The target was a DUF5329 domain-containing protein from Chitinivorax, possibly a single domain of it.

Target sequence: MMNKPIMWVALAAAGLIGSAQAALDPDSAHEVEDLLKRMGQSGCTFVHNGDAHTAKEAVAHLRLKLEKAGHRLRTTEDFIDQLASKSNLTGRPYLLRCVGLPEMQSARWLRAELKWMRHRSAAE

Starting nanobody, numbered sequentially along the chain: QVQLQESGGGLVQAGGSLRLSCAASGSVSSINTMTWYRQAPGKQREWVATMTKNGGTFYASSVEGRFTLSRDNAKNTVYLQMNSLKPEDTAVYYCNLKQGGASYWGQGTQVTVSS

Co-folded model of the target and the binder:
């Protein structure tokens, strides 16, 4: 009576559909991961609310923000603008200091890295 | 012991283009940061553009979209392509190389943009 094998299959498909809608689109998720990897390997000092942090600490902080709020994002630019640009509590922009660069906003650094990553991919 | 030699400066009319070169010789590491600075008469030296050790490029807002960095690793040379030049781009341009905690400077090349 139950012809419910089809219903169970549809529920499994609904789970897949939900997974596809959850977070960053696949290309943006890849880009965000690459940006976090490049941050972690940068050797830069990151400044949150006046406190200096290592690159590893900054990446860990952003991964936590992404875990909590990543489902609201669609694009890499959303990640930069909404999670990686400033403190949610104080509104202060995140800053960084790198060898050979003036102190700048972390969002500016991330946008420049993204542009370079995209140009390199397009040239392949 | 690294020596830097800038070249490619000169006199150009507004709207024109120049390409600067910074050639490094000596014990040049493949892992380095190359930066261009400029200094106009009576002004402090200002940052122009940097190519980081990971290959990323960064530009001052005053030159972004007009200036482009590139590198030829076989020649240990970084280039600064300067398009749409303006009189306010007139300055001595210096390259800087940082590697292994050390910093090296070239002697500079003059760029003059006439209106």
């Amino acid at each position: 009576m139950m012809n419910k094998p089809i219903m169970w299959v549809a529920l499994a498909a609904a789970g897949l559909i939900g997974s596809a809608q959850a977070a960053l689109d696949p290309d943006s998720a890849h880009e965000v991961e690459d940006l976090l990897k490049r941050m972690g390997q940068s050797g830069c000092t990151f400044v949150h609310n006046g406190d200096a942090h290592t690159a590893k600490e900054a990446v860990a902080h952003l991964r936590l923000k992404l875990e909590k709020a990543g489902h609201r994002l669609r694009t890499t630019e959303d990640f930069i603008d909404q999670l990686a640009s400033k403190s949610n509590l104080t509104g202060r922009p995140y800053l960084l200091r790198c060898v050979g660069l003036p102190e700048m906003q972390s969002a500016r650094w991330l946008r420049a890295e993204l542009k370079w990553m995209r140009h390199r991919s397009a040239a392949e | 012991q690294v020596q830097l030699q800038e070249s490619g400066g000169g006199l150009v009319q507004a709207g024109g283009s120049l390409r600067l070169s910074c050639a490094a010789s000596g014990s040049v590491s493949s892992i380095n940061t190359m930066t261009w600075y400029r200094q106009a008469p009576g002004k402090q030296r200002e940052w122009v553009a940097t190519m980081t050790k990971n290959g990323g490029t960064f530009y001052a807002s005053s030159v972004e979209g007009r200036f482009t960095l590139s590198r030829d690793n076989a020649k240990n040379t970084v280039y600064l392509q300067m398009n749409s030049l303006k009189p306010e781009d007139t300055a001595v341009y210096y390259c800087n190389l940082k590697q292994g905690g050390a910093s090296y400077w070239g002697q500079g090349t003059q760029v003059t943009v006439s209106s």

All structures and binding effects here were computed rather than measured, and they may be mistaken.

In round 1, the replacement F58->E in the binder's CDR2 caused a large predicted loss of binding. F58 had rested against target L101, M104, W109, A112 and E113, whereas the variant could not be placed on the target with confidence. Glutamate probably suited this mostly nonpolar patch poorly, since it removed an aromatic ring and brought a negative charge near target E113. The starting nanobody remained the best design so far.

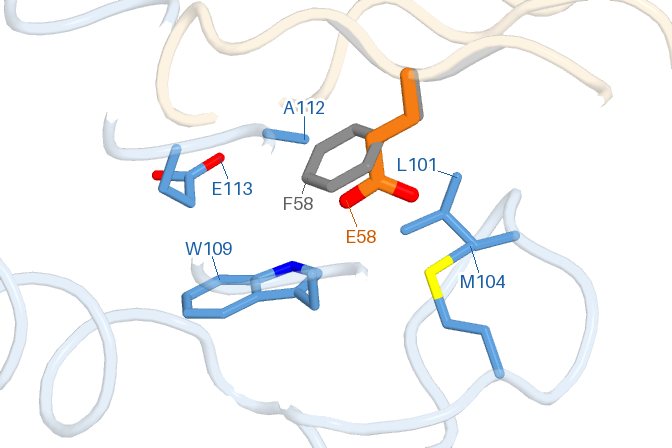
Binder F58->E laid onto the earlier pose, with the old side chain in gray, the new one in orange and target L101, M104, W109, A112 and E113 in blue. Only one of the repeated predictions is pictured each time, with dashes for its possible hydrogen bonds; the description keeps to bonds found in a majority of the models.

Round 2 combined T35->E + G55->Y, in CDR1 and CDR2 respectively, and predicted binding was greatly reduced. Binder T35 had only grazed target G100, while the backbone of binder G55 had hydrogen-bonded to target W116. No reliable pose emerged for the variant. Either the added charge or the bulky ring in place of glycine could have been responsible, and neither replacement was kept.

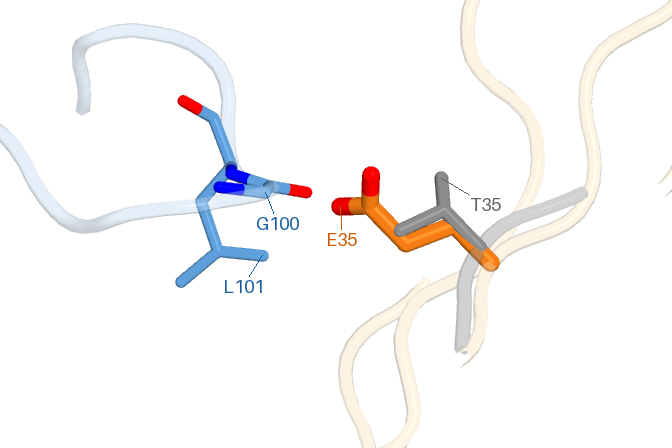
Binder T35->E laid onto the earlier pose, beside target G100 and L101.

With N54->Q in CDR2, round 3 improved predicted binding. Binder N54 had made only glancing contact with target R38, Q41, S42 and W116. Glutamine formed hydrogen bonds with target R38, its own backbone bonding to that residue and its side chain to the arginine's backbone. The extra methylene may have given the amide the reach it needed. This variant became the best design so far.

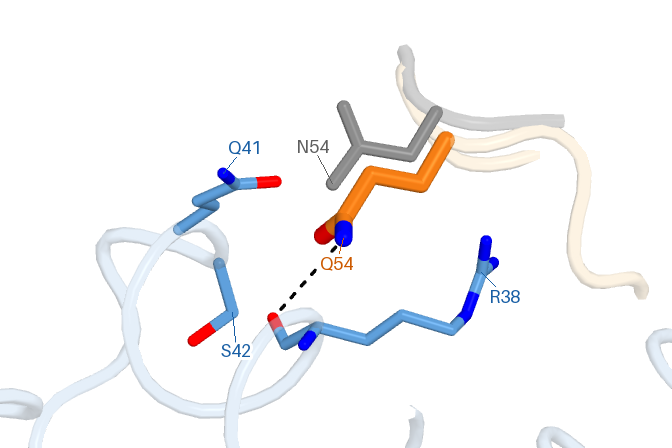
Binder N54->Q with target R38, Q41 and S42.

Round 4 tested T35->S in CDR1, which reduced predicted binding. Serine, like threonine, only brushed target G100. Elsewhere, binder K98 gained packing against G100, but the backbone of binder Q54 lost its hydrogen bond to target R38. The threonine methyl may have helped to support the binding face, although the local contacts did not explain the loss. T35 was retained.

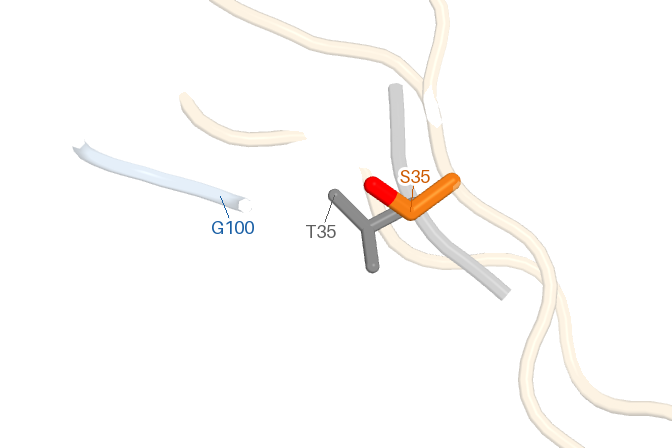
Binder T35->S beside target G100.

The CDR2 replacement T57->K in round 5 left predicted binding essentially unchanged. Threonine had been in marginal contact with target A112, and lysine lay against target W116 instead. The long aliphatic stem of lysine can cover an aromatic ring, but that contact apparently added little here. The design carrying only N54->Q stayed the best so far.

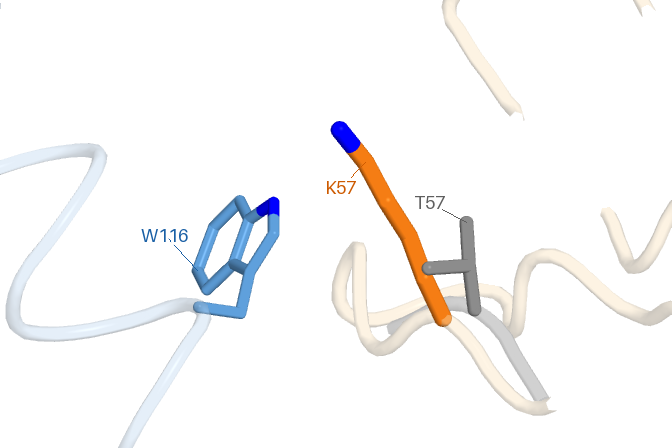
Binder T57->K with target W116.

In round 6, N32->D in CDR1 gave a predicted gain. Neither asparagine nor aspartate made a lasting contact with the target. The differences lay elsewhere: binder T33 now packed against target G100, and binder Q54 against target R38 and Q41. The new negative charge may have acted indirectly, through loop conformation or longer-range electrostatics, but the contacts did not establish a cause. D32 was carried forward with Q54.

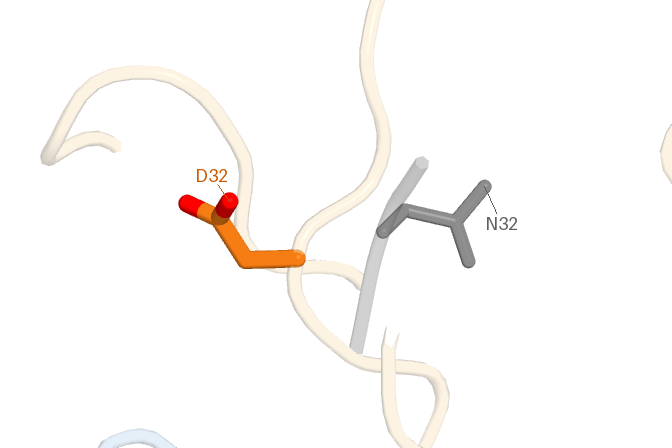
Binder N32->D, with no target residue close enough to be drawn.

Round 7 paired G56->V + T57->K in CDR2, and predicted binding improved. Binder G56 had scarcely reached target R38, E113 and W116, whereas valine nestled against A112, E113 and W116 on a target helix. Binder K57 only skimmed target A112, as threonine had. The predicted gain came even though binder W47 lost its packing on target L101 and binder Q54 lost its earlier backbone-mediated hydrogen bonds with target R38.

Because T57->K alone had been neutral in an earlier background, valine was the likelier contributor, presumably by filling space that glycine left empty. It was not tested alone, however. Both replacements entered the best design so far.

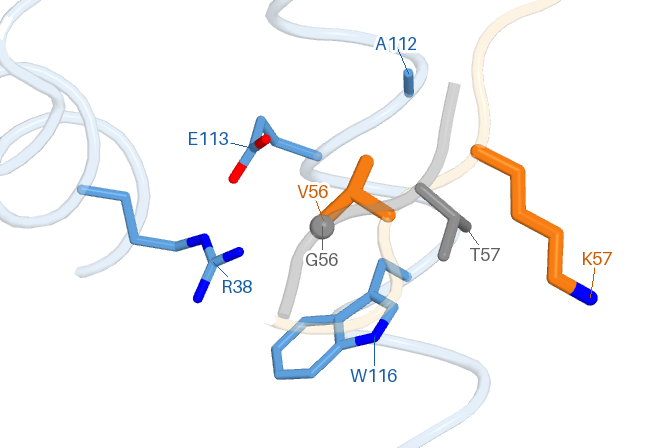
Binder G56->V + T57->K with target R38, A112, E113 and W116.

Round 8 introduced K98->R in CDR3, and the result was a predicted loss. In the best design so far, lysine packed against target G100. Arginine leaned on the neighboring V99 instead, and binder T33 also lost its contact with G100. A new salt bridge between binder E64 and target R108 did not compensate. Since the positive charge was preserved, the broader guanidinium group may simply have fitted this target loop less well. K98 was kept.

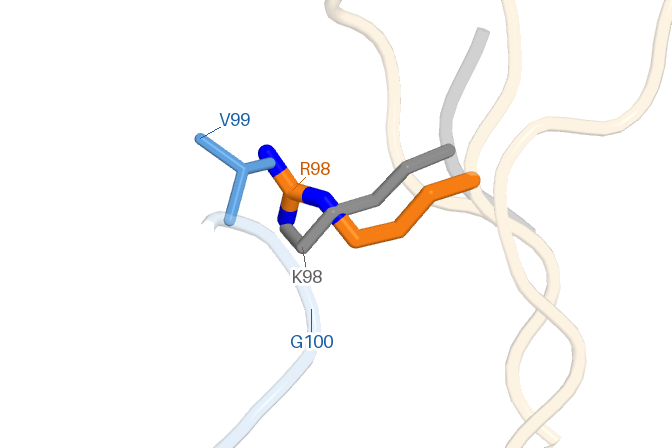
Binder K98->R with target V99 and G100.

For F58->L in CDR2, tested in round 9, predicted binding was reduced. Leucine touched target L101, M104, W109 and A112, just as phenylalanine did at this stage. Binder W47 gained packing against target M104, and the salt bridge from binder E64 to target R108 appeared again. Reaching the same residues was evidently insufficient, perhaps because a branched aliphatic side chain covered the patch less fully than a flat ring. The replacement was not adopted.

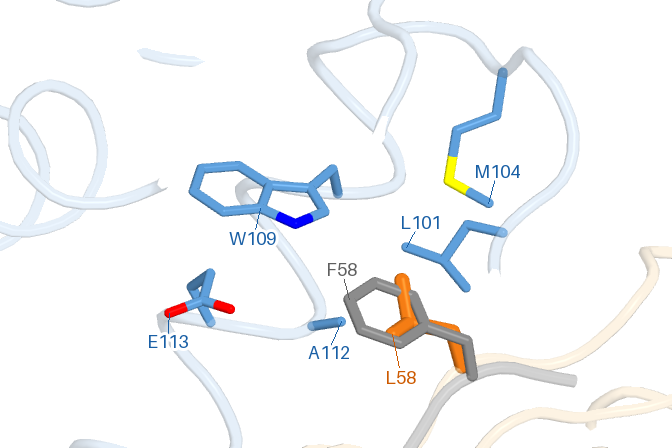
Binder F58->L among target L101, M104, W109, A112 and E113.

In round 10, Q54->S in CDR2 made no appreciable difference to predicted binding. Glutamine by then hydrogen-bonded to target R38 through its side chain and to target W116 through its backbone. Serine preserved only the backbone bond. The link to R38 thus seemed dispensable in this background, and the advantage seen in round 3 may have depended on the loop as it stood before positions 56 and 57 changed. Q54 stayed in place.

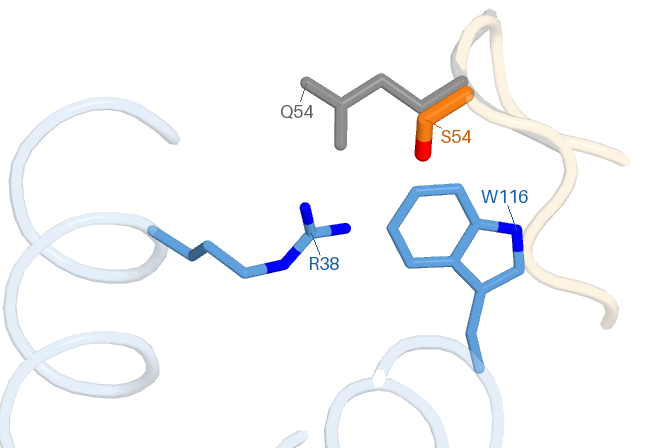
Binder Q54->S with target R38 and W116.

Round 11 made the CDR2 replacement V56->F, which sharply reduced predicted binding. Valine had fitted against target A112, E113 and W116, but with phenylalanine the binder had no dependable pose. There were therefore no new contacts to interpret, though a plausible explanation was that the ring exceeded the space beside the target helix. V56 was retained.

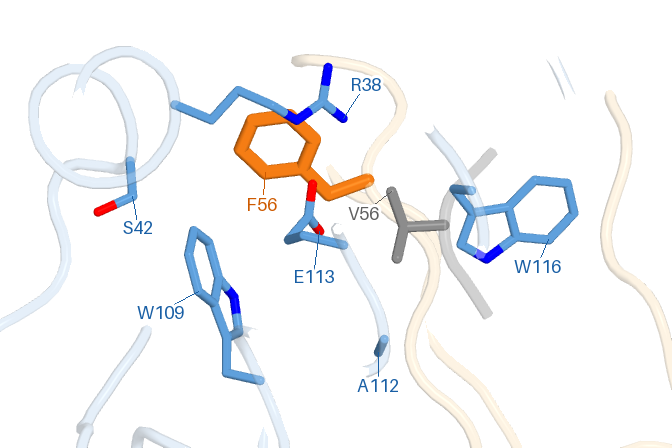
Binder V56->F with target R38, S42, W109, A112, E113 and W116.

F58->M, in round 12, produced a large predicted loss. Methionine still reached from CDR2 to target L101, M104, W109 and A112, while the nearby binder V56 lost its packing against target E113. That modest change in contacts did not account for the size of the effect. Together with the leucine result, it suggested that the rigid shape of phenylalanine mattered as well as its hydrophobicity. The best design so far was unaltered.

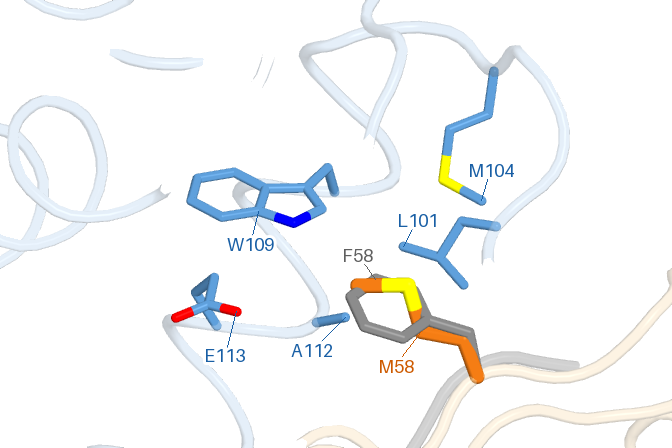
Binder F58->M among target L101, M104, W109, A112 and E113.

Round 13 examined G55->N in CDR2, and predicted binding fell. Glycine was by now only in slight contact with target W116, whereas the asparagine backbone hydrogen-bonded to it, so the contacts offered no reason for the loss. Glycine tolerates backbone angles that are costly for other residues, and the loop may have relied on that freedom. This would also fit round 2, although tyrosine was not tested there in isolation. G55 was kept.

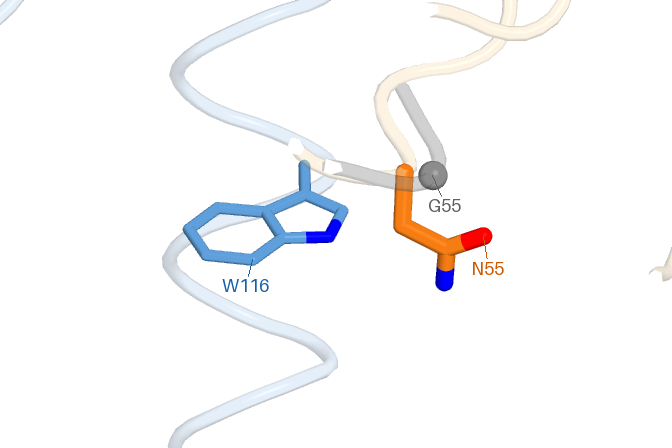
Binder G55->N beside target W116.

In round 14, the CDR2 replacement F58->Y brought a predicted loss. Tyrosine maintained the packing against target L101, M104, W109 and A112 and added hydrogen bonds to target W109 and E113. Those bonds may not have repaid the cost of stripping water from the hydroxyl, or the extra atom may have nudged the ring from its preferred position. Phenylalanine remained in the best design so far.

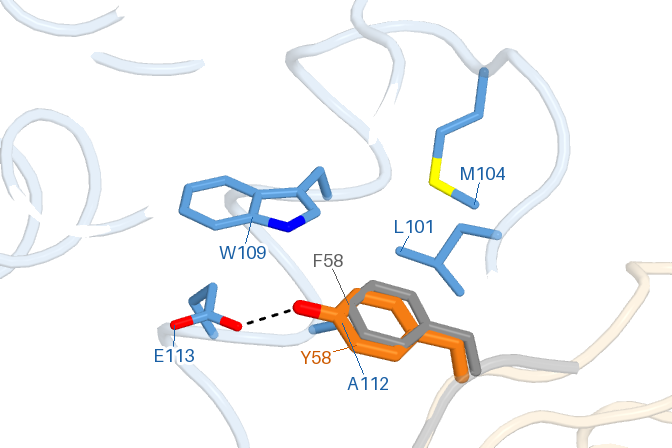
Binder F58->Y among target L101, M104, W109, A112 and E113.

With V56->I in CDR2, round 15 reduced predicted binding. Isoleucine met target A112, E113 and W116, as valine had, and binder E64 once more formed a salt bridge with target R108. No lost contact explained the result. In view of round 11, the space was probably tight enough that even one more carbon was unfavorable. The replacement was discarded.

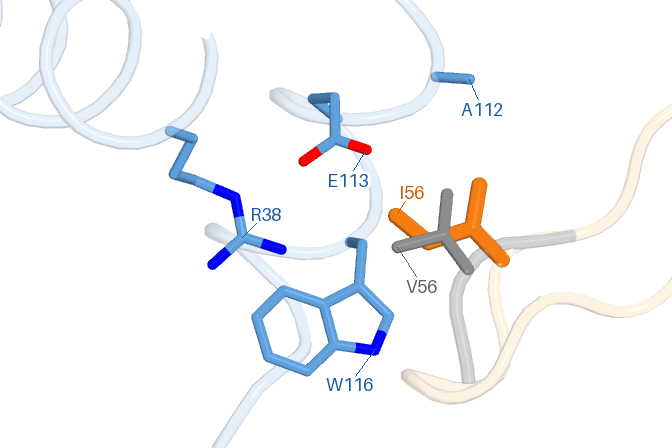
Binder V56->I with target R38, A112, E113 and W116.

Round 16 tested V56->Y in CDR2, and the predicted loss was large. In place of valine's snug contact with target A112, E113 and W116, tyrosine left the binder without a well-defined pose. The similar outcome with phenylalanine pointed to the bulk of the ring, rather than the hydroxyl, as the likely problem. Valine was retained.

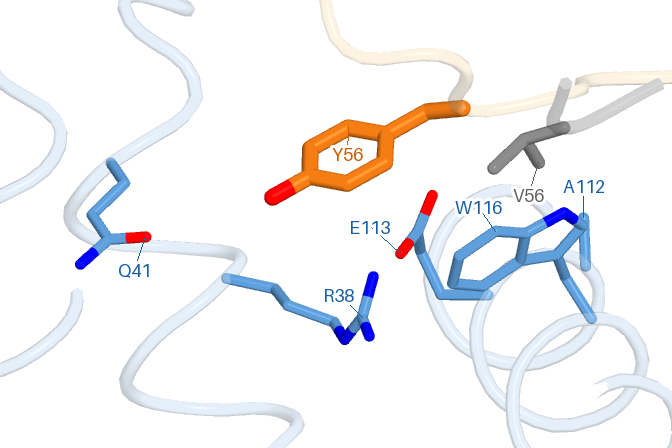
Binder V56->Y with target R38, Q41, A112, E113 and W116.

The best design overall was the one from round 7, carrying N32->D + N54->Q + G56->V + T57->K. Its predicted binding was greatly improved over the start, and its interface was modelled with confidence.

Final sequence: QVQLQESGGGLVQAGGSLRLSCAASGSVSSIDTMTWYRQAPGKQREWVATMTKQGVKFYASSVEGRFTLSRDNAKNTVYLQMNSLKPEDTAVYYCNLKQGGASYWGQGTQVTVSS

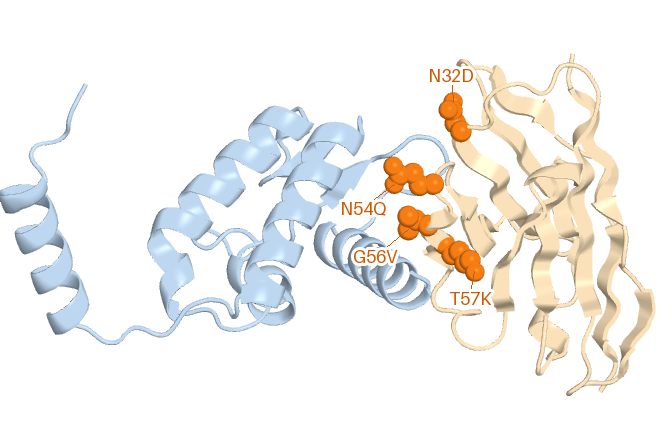
The whole final complex, with the target in pale blue, the binder in pale orange and the side chains that differ from the start as orange spheres.

The predictions favored a binder whose CDR2 fitted closely against the target helix bearing R108, W109, A112, E113 and W116. Binder position 58 did best with phenylalanine, a rigid nonpolar ring covering target L101, M104, W109 and A112. Position 56 favored compact valine against target A112, E113 and W116, and position 55 favored glycine. Position 54 accepted glutamine or serine, both with a backbone hydrogen bond to target W116, while the backbone of binder Y59 bonded to target R108. Position 57 tolerated threonine or lysine, and aspartate was preferred at 32 without a direct contact.

The target loop from V99 to P102 formed the other part of the site. Binder T35 and T50 hydrogen-bonded to the backbone of target G100, with T33 and K98 packed against that glycine, while binder T50 and framework W47 rested on target L101 and P102, respectively. The predictions argued against serine at binder position 35, arginine at 98, anything larger than valine at 56, and charged, aliphatic or hydroxyl-bearing substitutes for F58. Extra hydrogen bonds and the salt bridge to target R108 did not reliably bring a predicted gain, and side chains of the appropriate size and shape appeared to matter more.